Biochemist: How does a nanobody grip a mostly helical surface where small hydrophobic patches lie among glutamines, glutamates and lysines? It has to cover the greasy parts while offering the polar groups something in exchange for water. The target is a PAS domain S-box protein from Nostocales.

Target sequence: MCLELEPSQNILQSGQNQTLKSVKIDAKILQSLQLMLRGDRVAFVELIECYLTETPRLVQDISTAITTQDAQTLLNTAHQLKSSSASVGAIALAQLCKVLEAQGCSSKLENSLELISQLYQEYEQVKTALEKELAKEIP

Starting nanobody: EVQLVESGGGVVQPGGSLRLSCVASRIIVSDEAMAWYRQTPGNQRDWLATILELGYTIYADSVKGRFTVSRDNAKNTVYLQMNSLRPEDTALYYCRDLLRDYWGQGTLVTVSS

Predicted structure:
Amino acid sequence: MCLELEPSQNILQSGQNQTLKSVKIDAKILQSLQLMLRGDRVAFVELIECYLTETPRLVQDISTAITTQDAQTLLNTAHQLKSSSASVGAIALAQLCKVLEAQGCSSKLENSLELISQLYQEYEQVKTALEKELAKEIP
Amino acid sequence: EVQLVESGGGVVQPGGSLRLSCVASRIIVSDEAMAWYRQTPGNQRDWLATILELGYTIYADSVKGRFTVSRDNAKNTVYLQMNSLRPEDTALYYCRDLLRDYWGQGTLVTVSS
Repeated sequence: MCLELEPSQNILQSGQNQTLKSVKIDAKILQSLQLMLRGDRVAFVELIECYLTETPRLVQDISTAITTQDAQTLLNTAHQLKSSSASVGAIALAQLCKVLEAQGCSSKLENSLELISQLYQEYEQVKTALEKELAKEIP
Repeated sequence: EVQLVESGGGVVQPGGSLRLSCVASRIIVSDEAMAWYRQTPGNQRDWLATILELGYTIYADSVKGRFTVSRDNAKNTVYLQMNSLRPEDTALYYCRDLLRDYWGQGTLVTVSS
């Protein structure tokens, strides 16, 4: 199913900056998440840990879907990872998942093979950045 | 329909620098995920760097710290700044629109002493 899901376009429209963006986690999104949780440190840590626990499986499932030419699994899993990544402020990863989701829609997965390395590279950067954020929560 | 035209390649000594340009037509580069690749004879194209819709960048480990991808939206152009060039960087360099899967024709970079 090729649906255009836009629950919040504001996350993807952070500015008209023409310079490089190398920040892996959007601090404003993390701050908004912490405010929504009313400063509950335990809930914040659990949310980030849940993301870090689930995401390796989603990344592997995307990689497998590409190598086995499974367009439906690619579409669904990329959509899921896109949404969860946006929620924790991993916007570059979410945007890469947007590309992968669109390729699942087109069913031309041969062109997606090279995106696997980009996906793993970005996930490792996101993981490192989120672990750094969790370390700030240690009393 | 979409055209991507790379330029800026040439011959340079080890340790030198080059800036590649990719001028696009019929797409708006700021709305697209754009990437740079390179290819040597007999090998698959290697991914180097990606610039995403909102300007986020991703780099392959082999070029991180040496290469920088950027864009100029007014000129509808994506750039690859290559510093500290090595003989193994000798290749044909391509830009690519990741979503639409269009490729340029490439620009040759030769790094030799």

Structural biologist: Every structure here is computed, and every outcome comes from comparing predicted interfaces, not from measurement. Each round starts from the best design so far, the parent. Numbering is sequential along each chain, with no antibody scheme, and residues are the nanobody's unless I assign them to the target.

Biochemist: What does the first round, A33→I + Y56→F + D101→Q, do?

Structural biologist: It is predicted to impair binding. In the parent, A33 in CDR1 grazes target V99, Y56 in CDR2 rests on target K21, I91 and A92, and D101 in CDR3 hydrogen-bonds to target N111. The variant cannot be placed reliably, and no single swap can be blamed. The starting design stays.

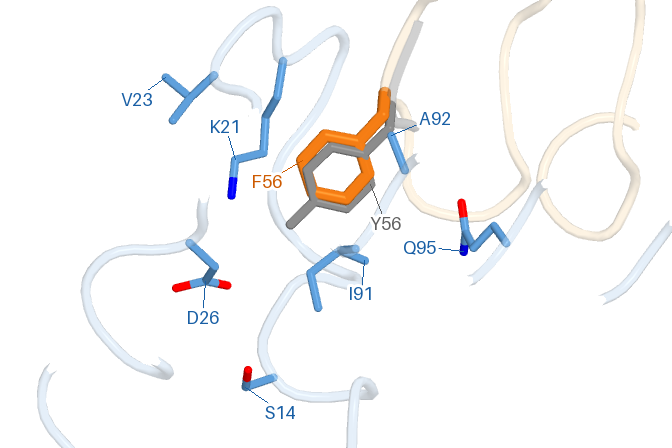
Y56→F near target K21, D26, I91 and A92, with the old side chain gray, the new one orange and target residues blue. Throughout, dashed lines are the polar contacts of just the one model drawn; some don't hold up in repeat predictions, and the text doesn't count them.

Biochemist: And L99→Y, in CDR3?

Structural biologist: That is predicted to bind better, and is carried forward. Leucine only brushes target V99 and A102, whereas tyrosine lies against target K98 and V99. The larger ring probably covers surface that leucine hardly reaches.

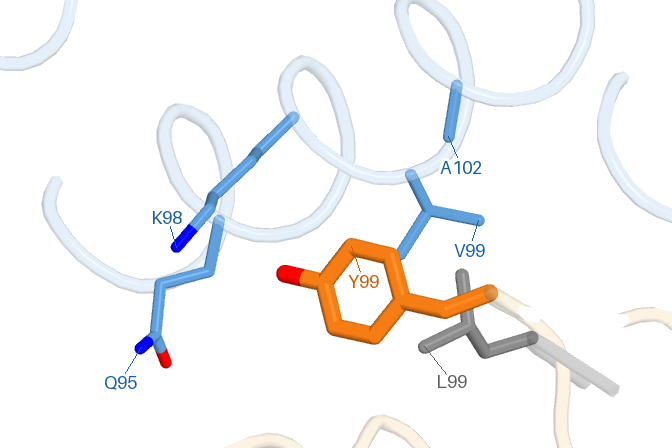
L99→Y beside target K98, V99 and A102.

Biochemist: What about R96→M in the same loop?

Structural biologist: It scores below the parent and is dropped. Arginine hydrogen-bonds to the backbone of target N111, a residue methionine merely skims. Methionine is long but has no side-chain donor, which may explain the loss.

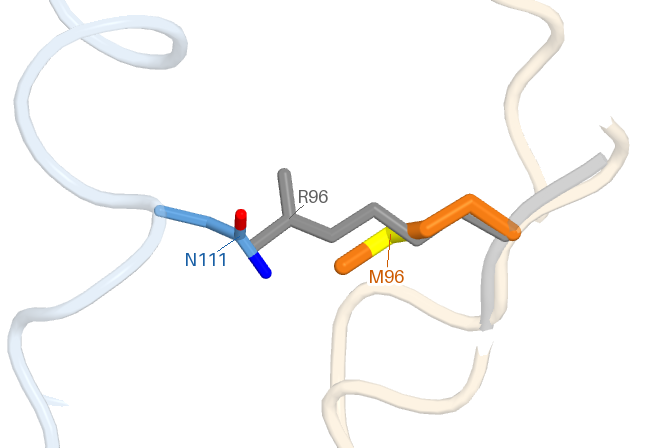
R96→M near target N111, with the old binder laid onto the new pose.

Biochemist: How does L52→F + L54→E + T57→W fare in CDR2?

Structural biologist: The trio is predicted to improve binding and joins the parent. Position 52 moves from target A92 and Q95 to target Q95, L96 and V99, a largely hydrophobic patch that should suit a ring. E54 still touches target Q95, though without leucine's backbone hydrogen bond. Where T57 made a backbone bond to target K24, W57 lies along target residues 20 to 22 and pairs backbones with target K21. The credit cannot be divided from this round alone.

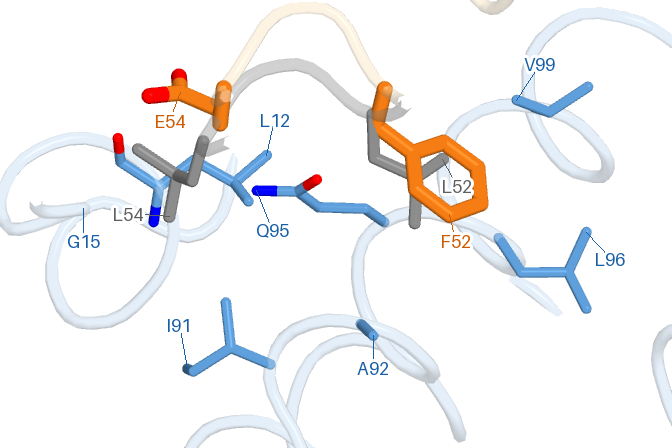
L52→F + L54→E among target A92, Q95, L96 and V99.

Biochemist: Back in CDR3, what comes of L98→E + D101→S?

Structural biologist: This design is predicted to bind far better and becomes the parent. E98 keeps leucine's backbone bond to target Q103 and its contact with target L115, and adds a hydrogen bond to target Q118. S101 still touches target N111 but loses aspartate's hydrogen bond, while R96 and W103 settle against target E114. Glutamate plausibly offers both a stem for packing and a polar tip, though neither swap is tested alone.

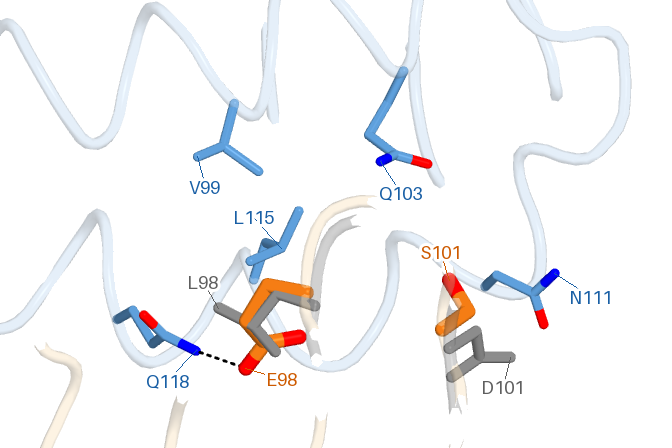
L98→E + D101→S with target Q103, N111, L115 and Q118.

Biochemist: What happens with E54→L + W57→T?

Structural biologist: It scores far below the parent, so both swaps are discarded. In this parent, E54 touches target Q13 and hydrogen-bonds to target Q95, and W57 covers target K21 and S22. Restoring the starting residues leaves no dependable pose, suggesting that at least one of these side chains matters.

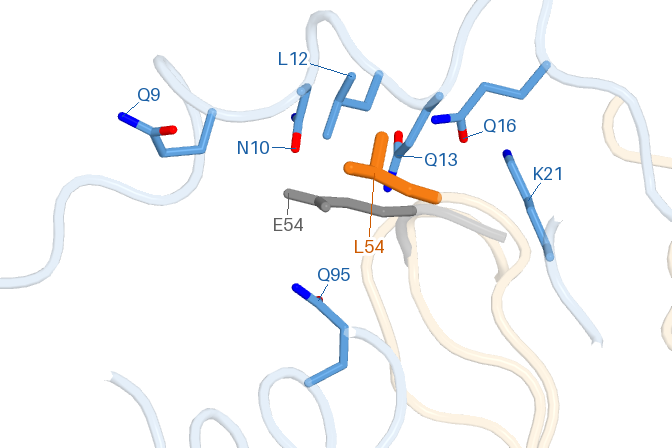
E54→L near target Q13, K21 and Q95, with the variant laid onto the parent's pose.

Biochemist: And E54→N by itself?

Structural biologist: Predicted binding is far worse, and E54 stays. Asparagine keeps the hydrogen bond to target Q95 but loses target Q13, and Y59 stops packing against target K24 and Q125. That bond alone seems insufficient, so glutamate's length or charge may count.

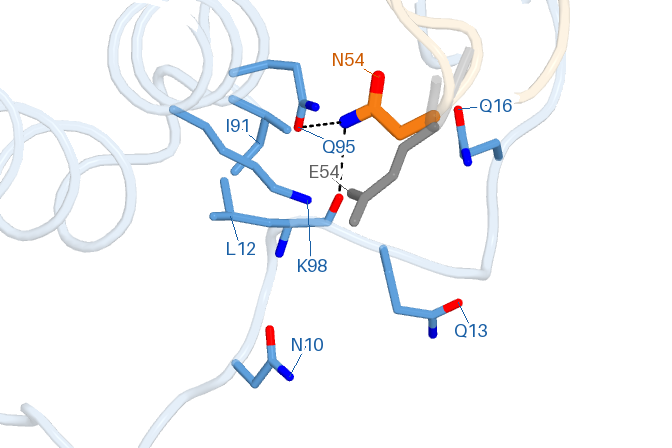
E54→N beside target Q13, Q95 and K98.

Biochemist: How about S30→P + Y56→D?

Structural biologist: The pair is predicted to impair binding greatly and is set aside. Position 30, in CDR1, has no lasting contact either way. D56 forms a salt bridge with target K98 but abandons tyrosine's patch on target K21, I91 and A92, and R96 loses its bridge to target E114. Losing the ring is a likely cost, though proline could also alter CDR1.

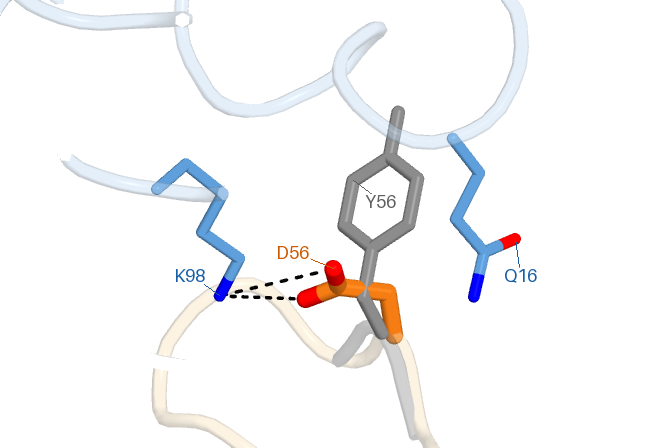
Y56→D near target Q16 and K98, with the old binder laid onto the new pose.

Biochemist: What does T50→V + R96→G give?

Structural biologist: A design that scores far below the parent, which stands. T50 in CDR2 hydrogen-bonds to target Q118, and R96 engages target N111 and E114. Neither new side chain can make those polar bonds, but with no trustworthy pose that explanation remains an inference.

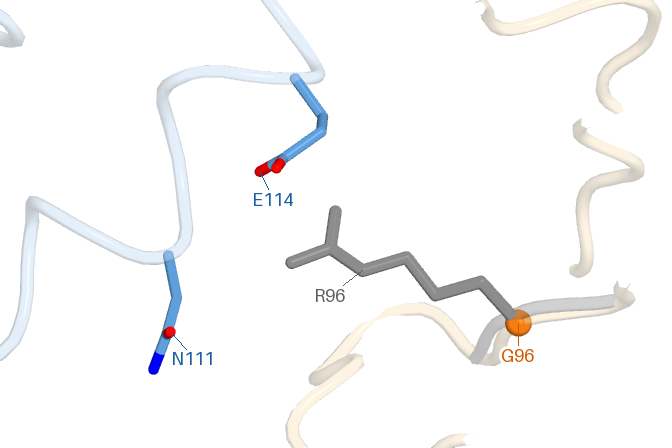
R96→G near target N111 and E114, with the variant laid onto the parent's pose.

Biochemist: And Y56→L + I58→F + Y99→R?

Structural biologist: It is predicted to bind far worse and is not kept. Three packing sites change together: Y56 around target I91, I58 on target E122, and Y99 on target V99 and A102. The variant finds no convincing placement, so the contacts cannot identify a culprit.

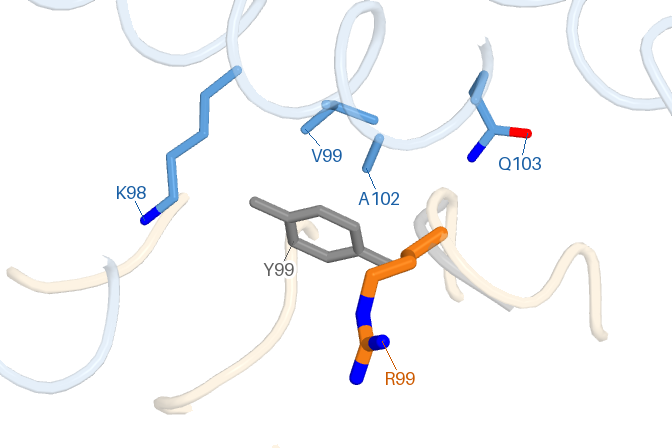
Y99→R near target V99, A102 and Q103, with the variant laid onto the parent's pose.

Biochemist: What if the swaps are T50→V + Y56→R?

Structural biologist: They are predicted to impair binding severely, and the parent remains. Valine loses the bond to target Q118. Arginine touches target A92 and hydrogen-bonds to target Q95, but leaves target K21 and I91. The nanobody shifts, with framework Y37 trading its bond to target Q118 for one to target Q103, so the original pair may help hold it in register.

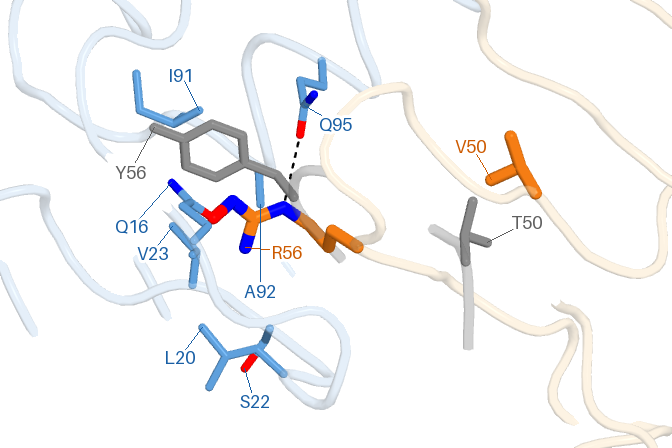
Y56→R + T50→V with target I91, A92 and Q95.

Biochemist: Where does F52→L + Y56→S land?

Structural biologist: Far below the parent, so it is dropped. The two rings cover neighbouring parts of the target helix from I91 to V99. Smaller side chains presumably cover less, although there is no reliable pose to confirm it.

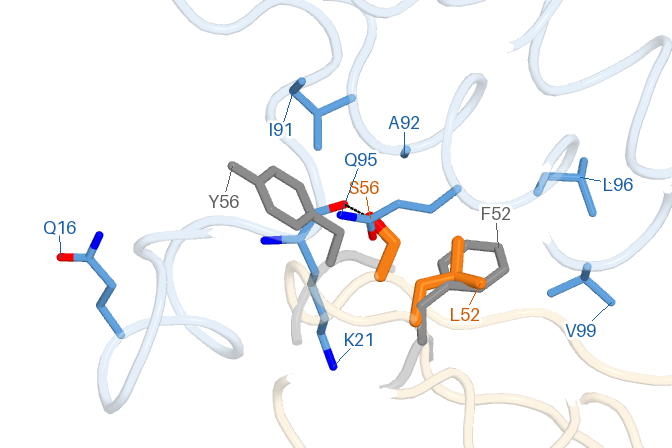
Y56→S + F52→L among target K21, I91, L96 and V99.

Biochemist: And F52→L + W57→R?

Structural biologist: That is also predicted to bind far worse, and both rings stay. Leucine retreats from target L96 and V99 to target A92 and Q95. Arginine makes no persistent contact, giving up tryptophan's packing and backbone pairing with target K21. Y56 loses that lysine too.

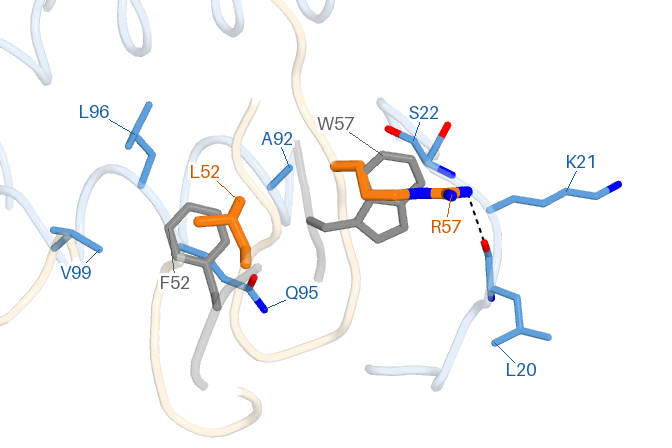
F52→L + W57→R with target K21, S22, Q95 and L96.

Biochemist: What is the result of F52→Y + Y56→F + S101→T?

Structural biologist: It scores far below the parent and goes no further. Y52 keeps the same partners, and T101 gains a hydrogen bond to target N111. However, F56 loses target K21 and A92 while picking up target Q95, and T50 loses its bond to target Q118. Even conservative swaps can apparently disturb the wider interface when combined.

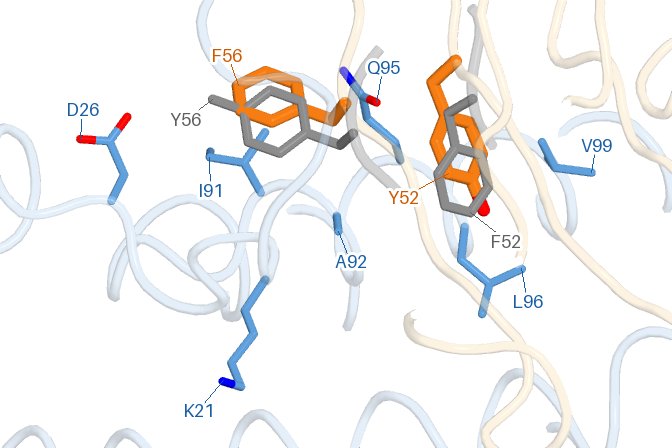
Y56→F + F52→Y among target K21, I91, Q95 and V99.

Biochemist: How does E54→G + Y56→F + Y99→L compare?

Structural biologist: Modelled binding is far worse, leaving the parent unchanged. Glycine gives up target Q13 and Q95, F56 holds target I91 and A92 but not K21, and L99 scarcely reaches tyrosine's partners. The pose also shifts, and any of these losses could contribute.

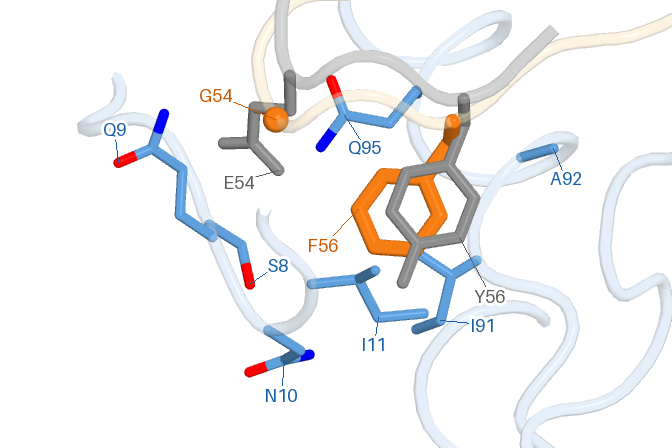
Y56→F + E54→G near target I91, A92 and Q95.

Biochemist: What does F52→L do alone?

Structural biologist: It is predicted to impair binding sharply, so F52 is retained. Leucine again sits on target A92 and Q95, missing target L96 and V99, while E54 and Y59 lose contacts as well. This isolates position 52 and suggests that the ring's reach into the hydrophobic patch matters.

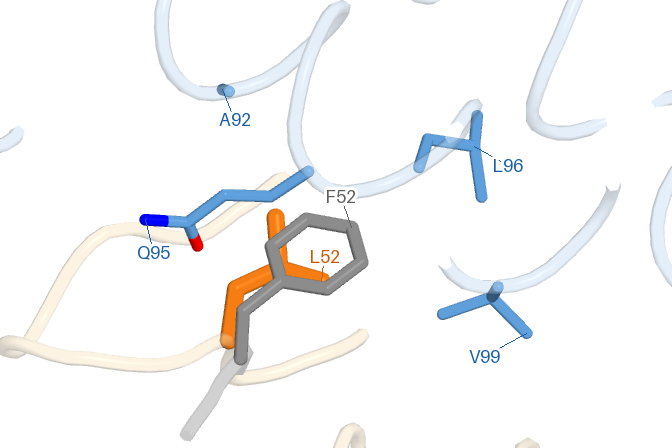
F52→L beside target A92, Q95, L96 and V99.

Biochemist: And F52→L + Y99→L?

Structural biologist: That scores below the parent and is not adopted. L52 misses the same patch, and L99 only brushes target V99, A102 and Q103, losing the backbone bond to that glutamine. The drop is milder than for F52→L alone, which the contacts do not explain.

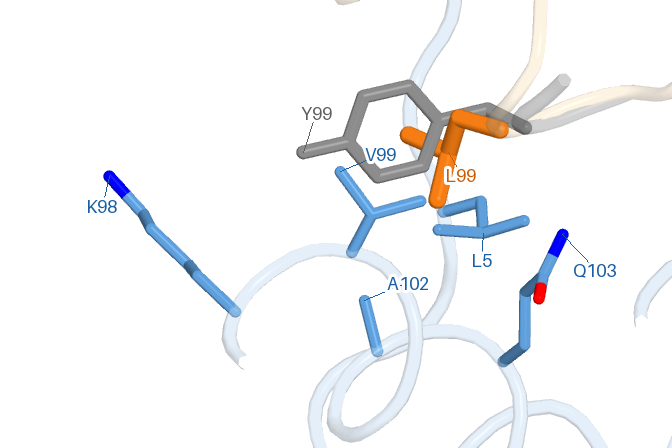
Y99→L beside target V99, A102 and Q103.

Biochemist: What about R96→D?

Structural biologist: It is predicted to bind far worse, so R96 stays. Arginine bonds to the backbone of target N111 and forms a salt bridge with target E114, whereas the variant has no credible pose. A short acid probably cannot replace either bond and may repel that glutamate, consistent with the losses for methionine and the glycine-containing pair.

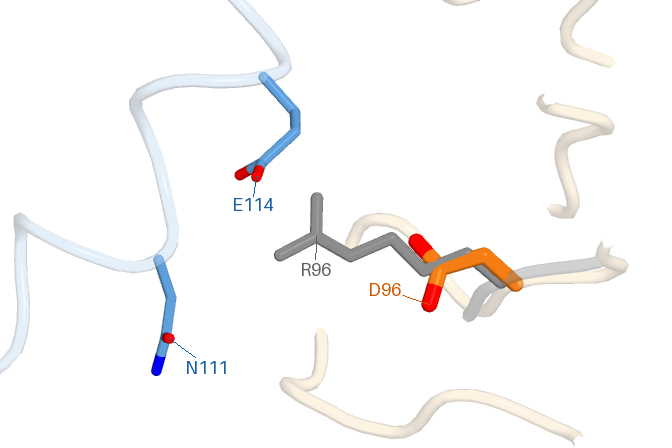
R96→D near target N111 and E114, with the variant laid onto the parent's pose.

Biochemist: Which design comes out best overall?

Structural biologist: The one from round five, carrying L52→F + L54→E + T57→W + L98→E + L99→Y + D101→S. It is predicted to bind far better than the start, with a confidently modelled interface.

Final sequence: EVQLVESGGGVVQPGGSLRLSCVASRIIVSDEAMAWYRQTPGNQRDWLATIFEEGYWIYADSVKGRFTVSRDNAKNTVYLQMNSLRPEDTALYYCRDEYRSYWGQGTLVTVSS

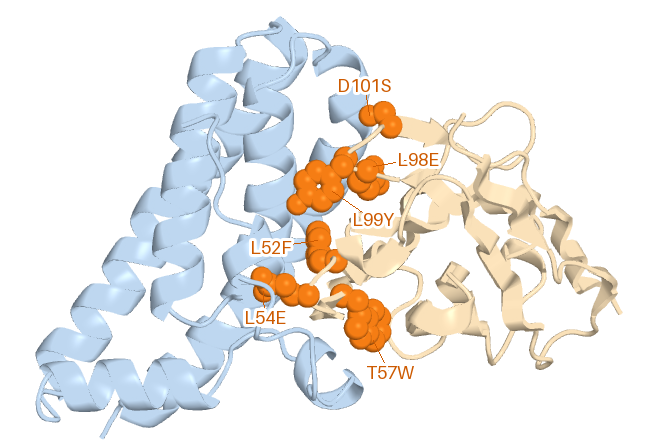
The whole final complex, with the target pale blue, the binder pale orange and side chains that differ from the start as orange spheres.

Biochemist: So what does this target want from a binder?

Structural biologist: The predictions favor aromatic rings on its hydrophobic patches and long polar side chains alongside them. Single swaps give the clearest support: phenylalanine at 52 for target L96 and V99, tyrosine at 99 over target V99, glutamate at 54 between target Q13 and Q95, and arginine at 96 for target N111 and E114.

Combined swaps point, less certainly, to tyrosine at 56 and tryptophan at 57 around target K21, and to glutamate at 98 with serine at 101. Target Q118 is a polar hub, hydrogen-bonded by Y37, T50 and E98. The predictions argue against shrinking those rings, replacing E54 with a neutral residue, or removing R96's positive charge, and every combination that alters Y56 or T50 scores lower. A new hydrogen bond or salt bridge should not be expected to make up for lost packing.